# Swaps in a minibinder against a gammaproteobacterial helix-turn-helix protein

The target was a helix-turn-helix protein from Gammaproteobacteria: MPTLRPIKPTERSAQREHLEQALANGDVTIGQAIKTIRRDWMGIPQKRMAEIAGISVGTLSSIERDSGNVTVANINRVLRVFGGYLNIRLK

The starting design was a 63-residue minibinder: PTYREYFDMLMEQLRGQDVDLSDFVDAAYPFIKKNLGDVLSQDEIDDLTYQFKDWYIDWLLAQ

A model of the two together, with the target as the first chain:
């Protein structure tokens, strides 16, 4: 299977800005954002991502689909792979 | 040097730094371009960057 090509460093600022705006607008869920980063930005299959994060593939799939018993701890485990973290936005 | 040897050189340069996967890819692309840009096409540079990323993932999982 051809691996998805990661986005180039010159594209990262614009892609981050678009994703952040989509999250702020409610157009994208946290799960959808994680899938975008994993699949489209980094080109990592779910199985390998789950192994890095220390969770099951089923758990990662549930996180990406916003379904099942999704915990803050598991979301943070996934986000930490990319240097990310959950935050609270007021306003 | 082989592509793997270039990867090992990059890993040594990053040794001791707090490097997540995004940081690694951001470092790998210009490293490959600097060291191999005169002999690789842009597509080959991109493909090798993906190979470095996969090797880095293997390294992470072995720790």
């Amino acid at each position: 299977m051809p691996t998805l090509r990661p986005i180039k460093p010159t594209e990262r600022s614009a892609q981050r800005e678009h994703l952040e705006q989509a999250l702020a607008n409610g157009d994208v869920t946290i799960g959808q954002a994680i899938k975008t980063i994993r699949r489209d930005w980094m080109g990592i299959p779910q199985k390998r991502m789950a192994e890095i994060a220390g969770i099951s593939v089923g758990t990662l799939s549930s996180i990406e689909r916003d379904s099942g018993n999704v915990t803050v701890a598991n979301i943070n485990r996934v986000l930490r792979v990319f240097g990310g973290y959950l935050n609270i936005r007021l306003k | 040097p082989t592509y793997r040897e270039y990867f090992d050189m990059l890993m040594e340069q990053l040794r001791g730094q707090d490097v997540d996967l995004s940081d690694f890819v951001d470092a790998a692309y210009p490293f490959i371009k600097k060291n191999l840009g005169d002999v690789l096409s842009q597509d080959e540079i991109d493909d090798l960057t993906y190979q470095f990323k996969d090797w880095y993932i293997d390294w992470l999982l072995a720790q």

The site combined exposed nonpolar side chains with arginines. Binder helix 2 lay against target P9, M42 and V81 and formed a salt bridge with R12. Binder helix 3 ran from target R5 and P6 to a patch made of I44, R48, E51 and I52.

All complexes here were modelled, so both structures and binding outcomes are predictions rather than measurements. Each mutant carried one swap in the binder and was compared with the baseline, meaning the best design up to that point.

## D58A

Following D58A, the binder was predicted to bind more weakly. Binder D58, on helix 3, had formed a salt bridge with target R48. The mutant could not be placed reliably, but alanine has no charge to offer an arginine, so losing that pairing was the likely cost. D58 stayed.

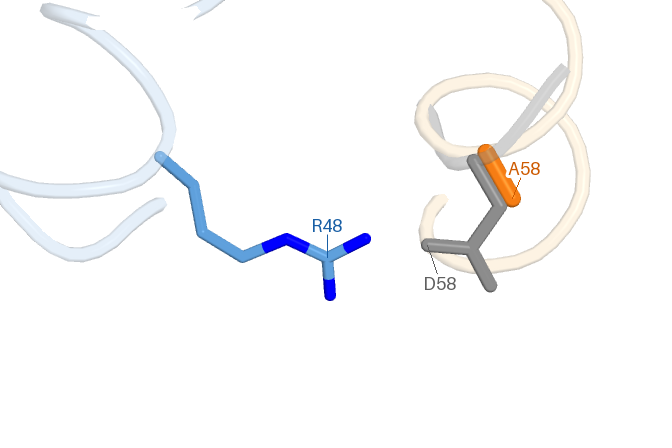
D58A beside target R48, with the old side chain in gray, the new one in orange and the target in blue. In every panel, a dashed line is a polar contact in that particular model; only those that persist from model to model count as bonds in the text.

## D54S

D54S underperformed the baseline in the prediction and was dropped. Binder D54, a helical turn from D58, had only grazed target R48, and the serine mutant had no dependable pose. The contacts explained little, though a negative charge can attract an arginine without close contact.

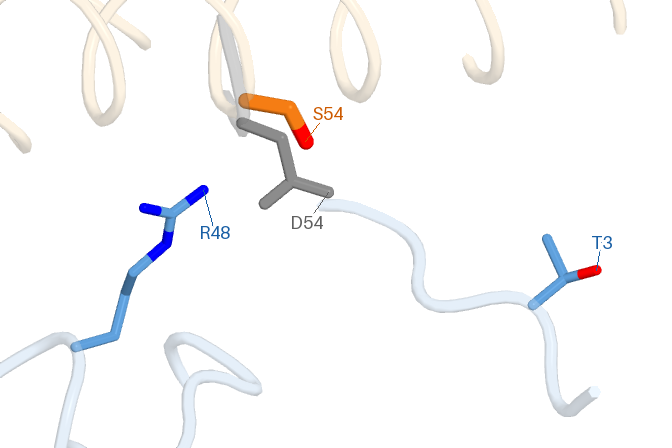
D54S with target T3 and R48.

## L21Q

The L21Q mutant's predicted binding fell short of the baseline. Binder L21, on helix 2, had rested against target M42 and V81, with a backbone-to-backbone hydrogen bond to V81. The new pose was uncertain, but a polar amide probably suited this greasy patch less well. Leucine was kept.

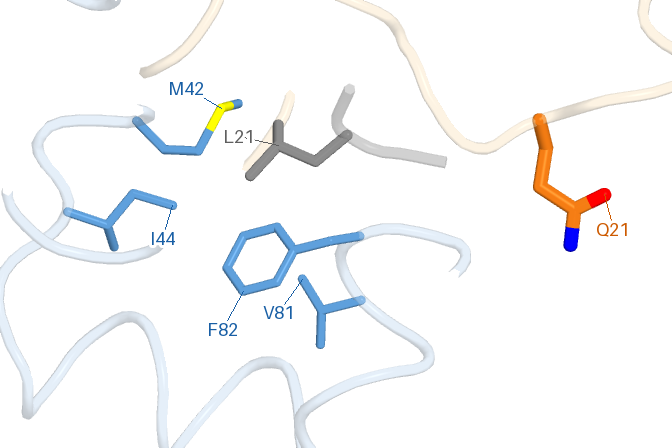
L21Q laid onto the earlier design's pose, with target M42, I44, V81 and F82.

## D54Q

With D54Q introduced, the predicted verdict was impaired binding, so D54 remained. No trustworthy pose showed what became of its light contact with target R48. Small serine and longer glutamine had now both lost to aspartate, suggesting that charge mattered more here than size.

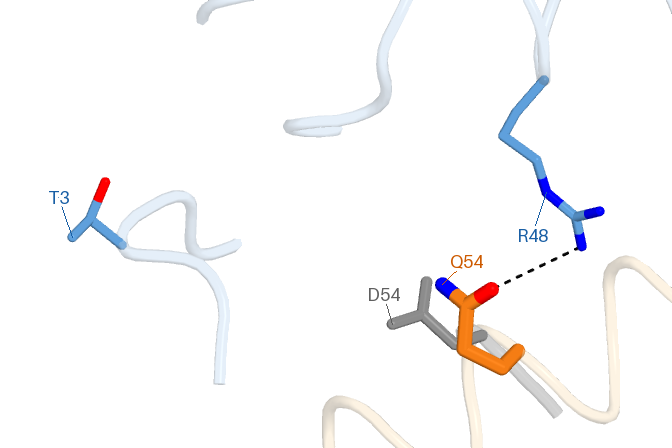
D54Q with target T3 and R48.

## S22N

Following S22N, the binder was predicted to bind more strongly, and this mutant became the baseline. Binder S22, on helix 2, had only brushed target R12, M42 and F82. Asparagine hydrogen-bonded to R12 through both backbone and side chain, packed against M42 and F82, and hydrogen-bonded to the F82 backbone. Its amide apparently reached partners that the shorter serine could not.

Nearby, binder L21 traded its packing on target M42 for F82. Binder Y50 also gained a hydrogen bond to the backbone of target W41.

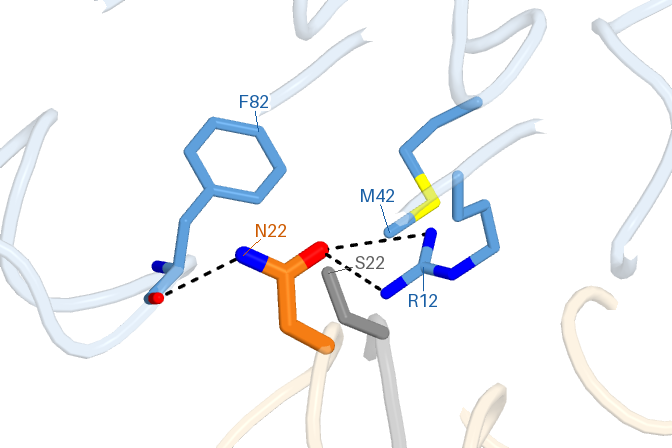
S22N with target R12, M42 and F82.

## L21N

L21N underperformed the new baseline by a wide predicted margin and was discarded. Binder L21 had been packing against target V81 and F82 while keeping its backbone hydrogen bond. The mutant's contacts could not be assigned, but the losses with both glutamine and asparagine pointed to a need for a nonpolar side chain.

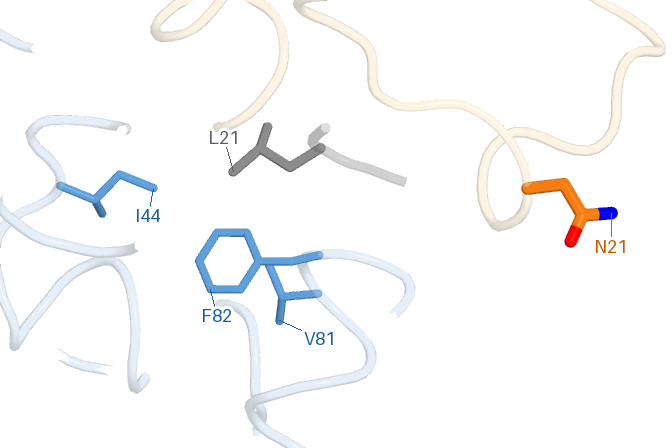
L21N laid onto the earlier design's pose, with target I44, V81 and F82.

## L61W

The L61W mutant's computed binding fell far below the baseline, so leucine stayed. Binder L61, late in helix 3, had leaned on target E51 and I52. Tryptophan is also hydrophobic, but its broad, rigid ring may not have fitted there. Without a reliable pose, crowding remained a guess.

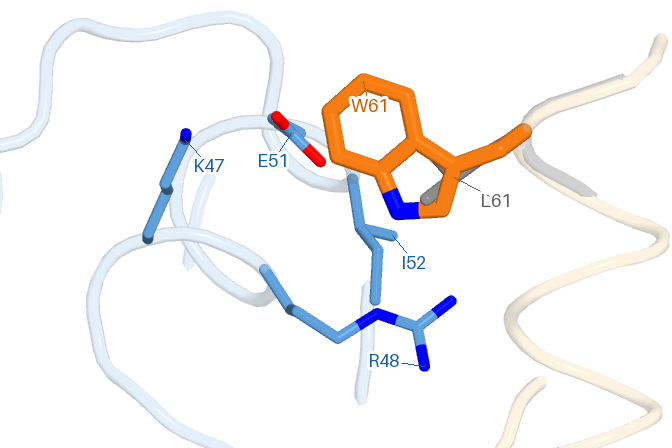
L61W laid onto the earlier design's pose, with target K47, R48, E51 and I52.

## N22R

With N22R in place, the prediction was for weaker binding. Binder N22 had linked target R12 to the F82 backbone through hydrogen bonds, and the arginine mutant had no clear placement. A long, positive side chain probably disrupted that arrangement and may have been repelled by target R12 and R16. N22 was retained.

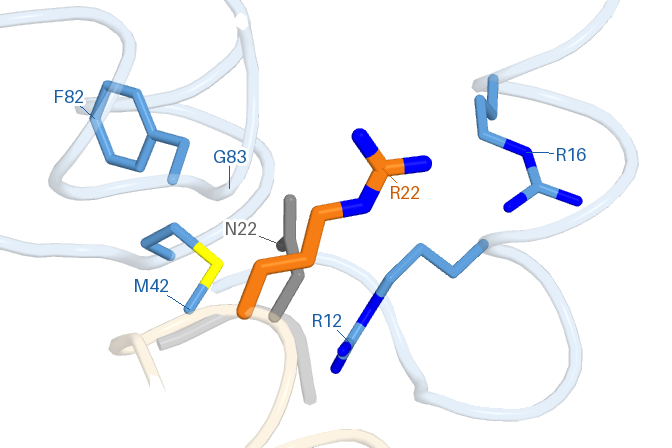
N22R with target R12, R16, M42, F82 and G83.

## D26T

Following D26T, the binder was expected to bind more weakly, and the swap was dropped. Binder D26, on helix 2, had formed a salt bridge with target R12. The mutant's geometry was unresolved, but neutral threonine could not supply that charge pairing, which plausibly explained the loss.

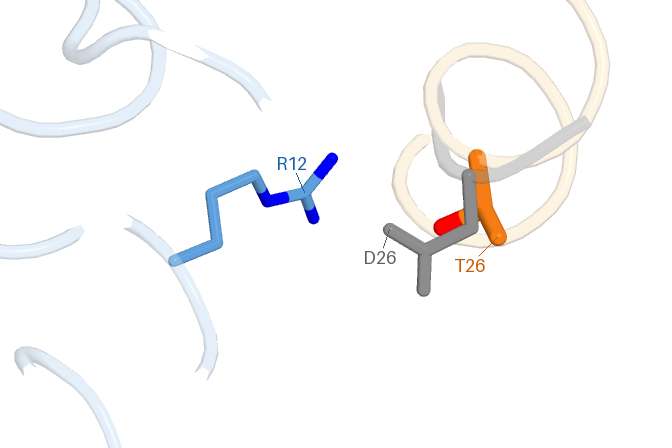
D26T with target R12.

## K53M

K53M outperformed the baseline in the prediction and was carried forward alongside S22N. Binder K53, on helix 3, had hydrogen-bonded to the backbone of target M42. Methionine instead packed against target M42 and I44. A flexible nonpolar chain likely suited those neighbours better than a charged group, which is costly to pull out of water.

Elsewhere, binder D26 gained a salt bridge with target R16. Binder L21 moved from target F82 back to M42, while binder V25 lost its packing there.

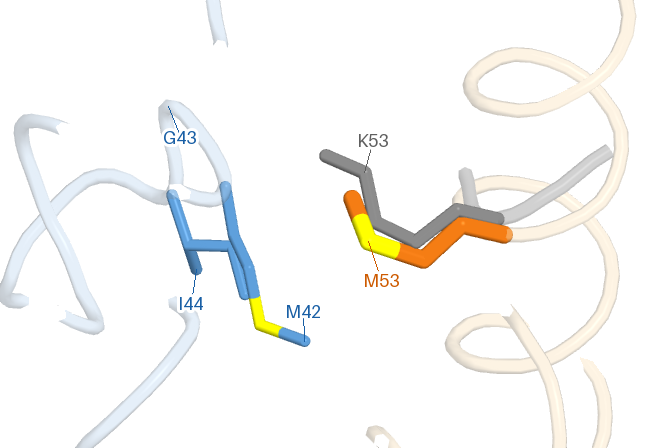
K53M with target M42, G43 and I44.

## I57P

The I57P mutant's predicted binding trailed the baseline by a long way. Binder I57 had nestled against target I44, R48 and I52. No convincing pose emerged, but proline lacks the backbone NH that a helix relies on, so it probably distorted helix 3 as well as giving up packing. I57 stayed.

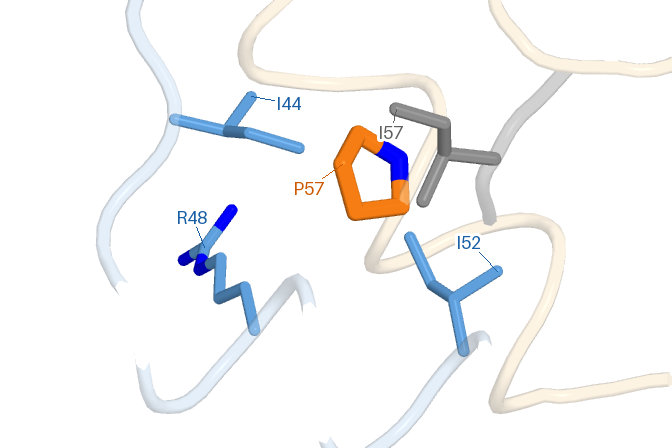
I57P with target I44, R48 and I52.

## V25I

With V25I introduced, the predicted verdict was improved binding, and the swap joined S22N and K53M in the baseline. Binder V25, on helix 2, had by then been resting on target R12. Isoleucine kept that contact and also reached target M42, although binder N22 lost its packing against target F82. The extra carbon seemed to fill a small gap while preserving valine's branched shape.

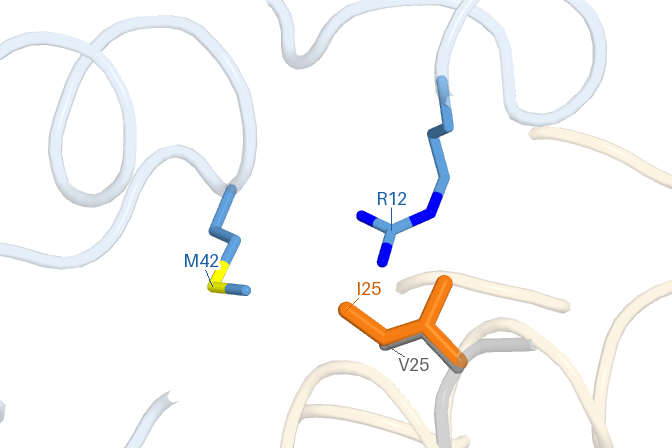
V25I with target R12 and M42.

## D46F

Following D46F, modelled binding was weaker, and aspartate was kept. In the baseline, binder D46 on helix 3 sat against target P9, whereas phenylalanine spread across K8, P9 and T10. That wider contact did not explain the loss. Removing a negative charge near target R5 and K8 may have cost more than the ring added.

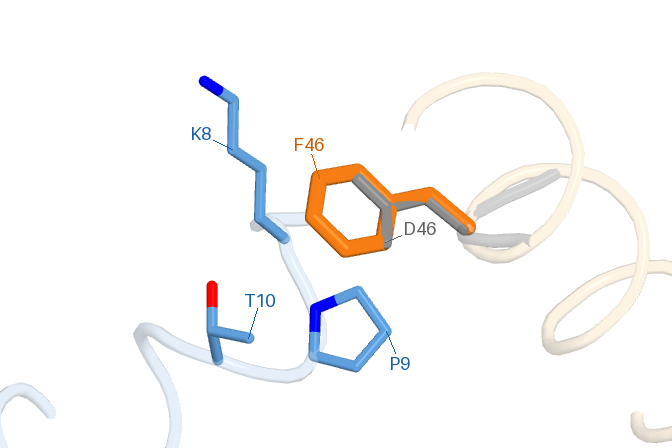
D46F with target K8, P9 and T10.

## I25W

I25W greatly underperformed the baseline in the prediction and was not kept. Binder I25 had packed against target R12 and M42, while tryptophan lay against P6 and M42 in a shifted pose. Binder N22 gained packing on target M42 and F82, but binder D26 lost its salt bridge with target R16. Binder Y29 and D46 also came away from target T10 and P9, respectively. The position apparently had room for one more carbon than valine, but not for an indole ring.

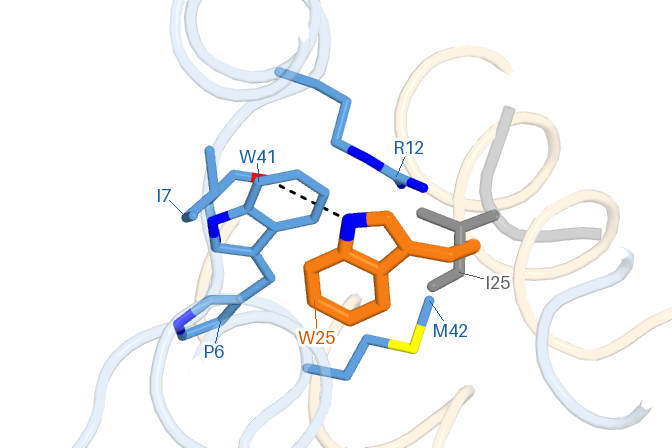
I25W with target P6, I7, R12, W41 and M42.

## D58V

The D58V mutant's predicted binding was far poorer than the baseline's, so D58 stayed. Its salt bridge with target R48 gave way to a glancing contact from valine, and binder D54 lost its backbone hydrogen bond to the same arginine. Together with D58A, this suggested that the carboxylate mattered. Valine's low preference for helices may have added to the cost.

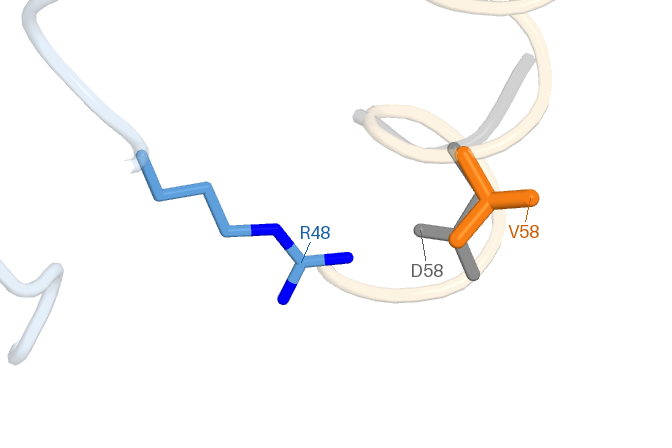
D58V with target R48.

## Y50M

With Y50M in place, the prediction was for much weaker binding, and tyrosine was retained. Binder Y50, on helix 3, had packed against target P6 and P9 and hydrogen-bonded to the backbones of I7 and W41. Methionine only packed against target P6 and G43, presumably unable to replace either the ring or the hydroxyl.

Binder I25, D26 and Y29 also lost their contacts with target R12, R16 and T10, respectively. New packing of binder N22, Y29 and D46 against target M42, K8 and R5 evidently did not compensate.

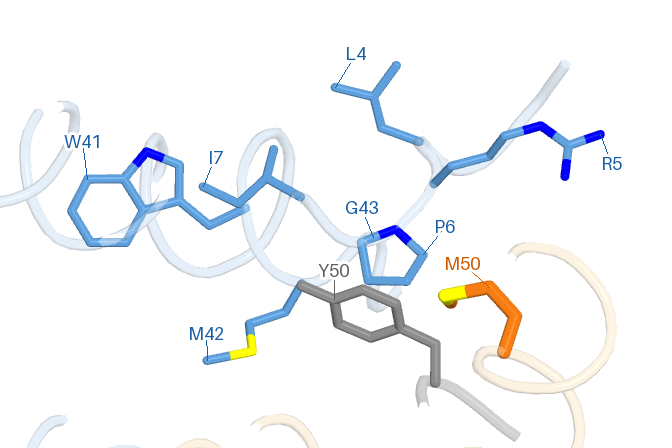
Y50M with target residues including P6, I7, W41 and G43.

## The final design and what the target favored

The best design combined S22N, K53M and V25I and was predicted to bind far better than the start: PTYREYFDMLMEQLRGQDVDLNDFIDAAYPFIKKNLGDVLSQDEIDDLTYQFMDWYIDWLLAQ

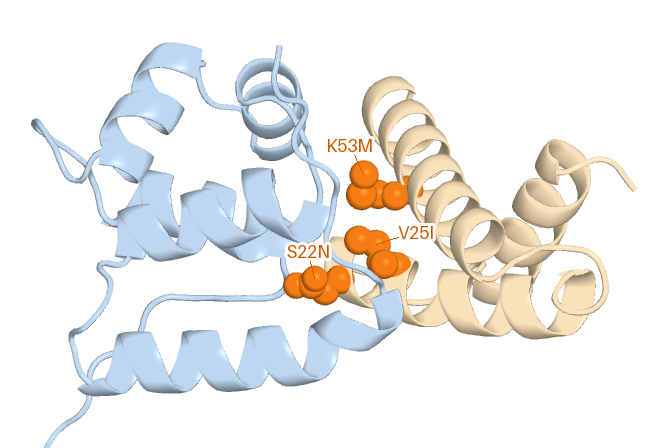
The whole final complex, with the target in pale blue, the binder in pale orange and side chains that differ from the start as orange spheres.

The predictions favored moderately sized nonpolar side chains over the target's hydrophobic surface. Binder L21, I25 and M53 gathered around target M42, while binder I57 and L61 covered the patch around target I52.

Polar groups were favored where they had specific partners. Binder N22 linked target R12 to the F82 backbone, and binder Y50 combined ring packing with hydrogen bonds to the target backbone. Aspartate was preferred at binder 26, facing target R12 and R16, and at binder 54 and 58, facing target R48. It also beat phenylalanine at binder 46.

On the binder, the predictions argued against neutralizing those aspartates or using an amide at 21, arginine at 22, tryptophan at 25 or 61, methionine at 50 or proline at 57. Overall, they favored close fit and matched charge over added bulk.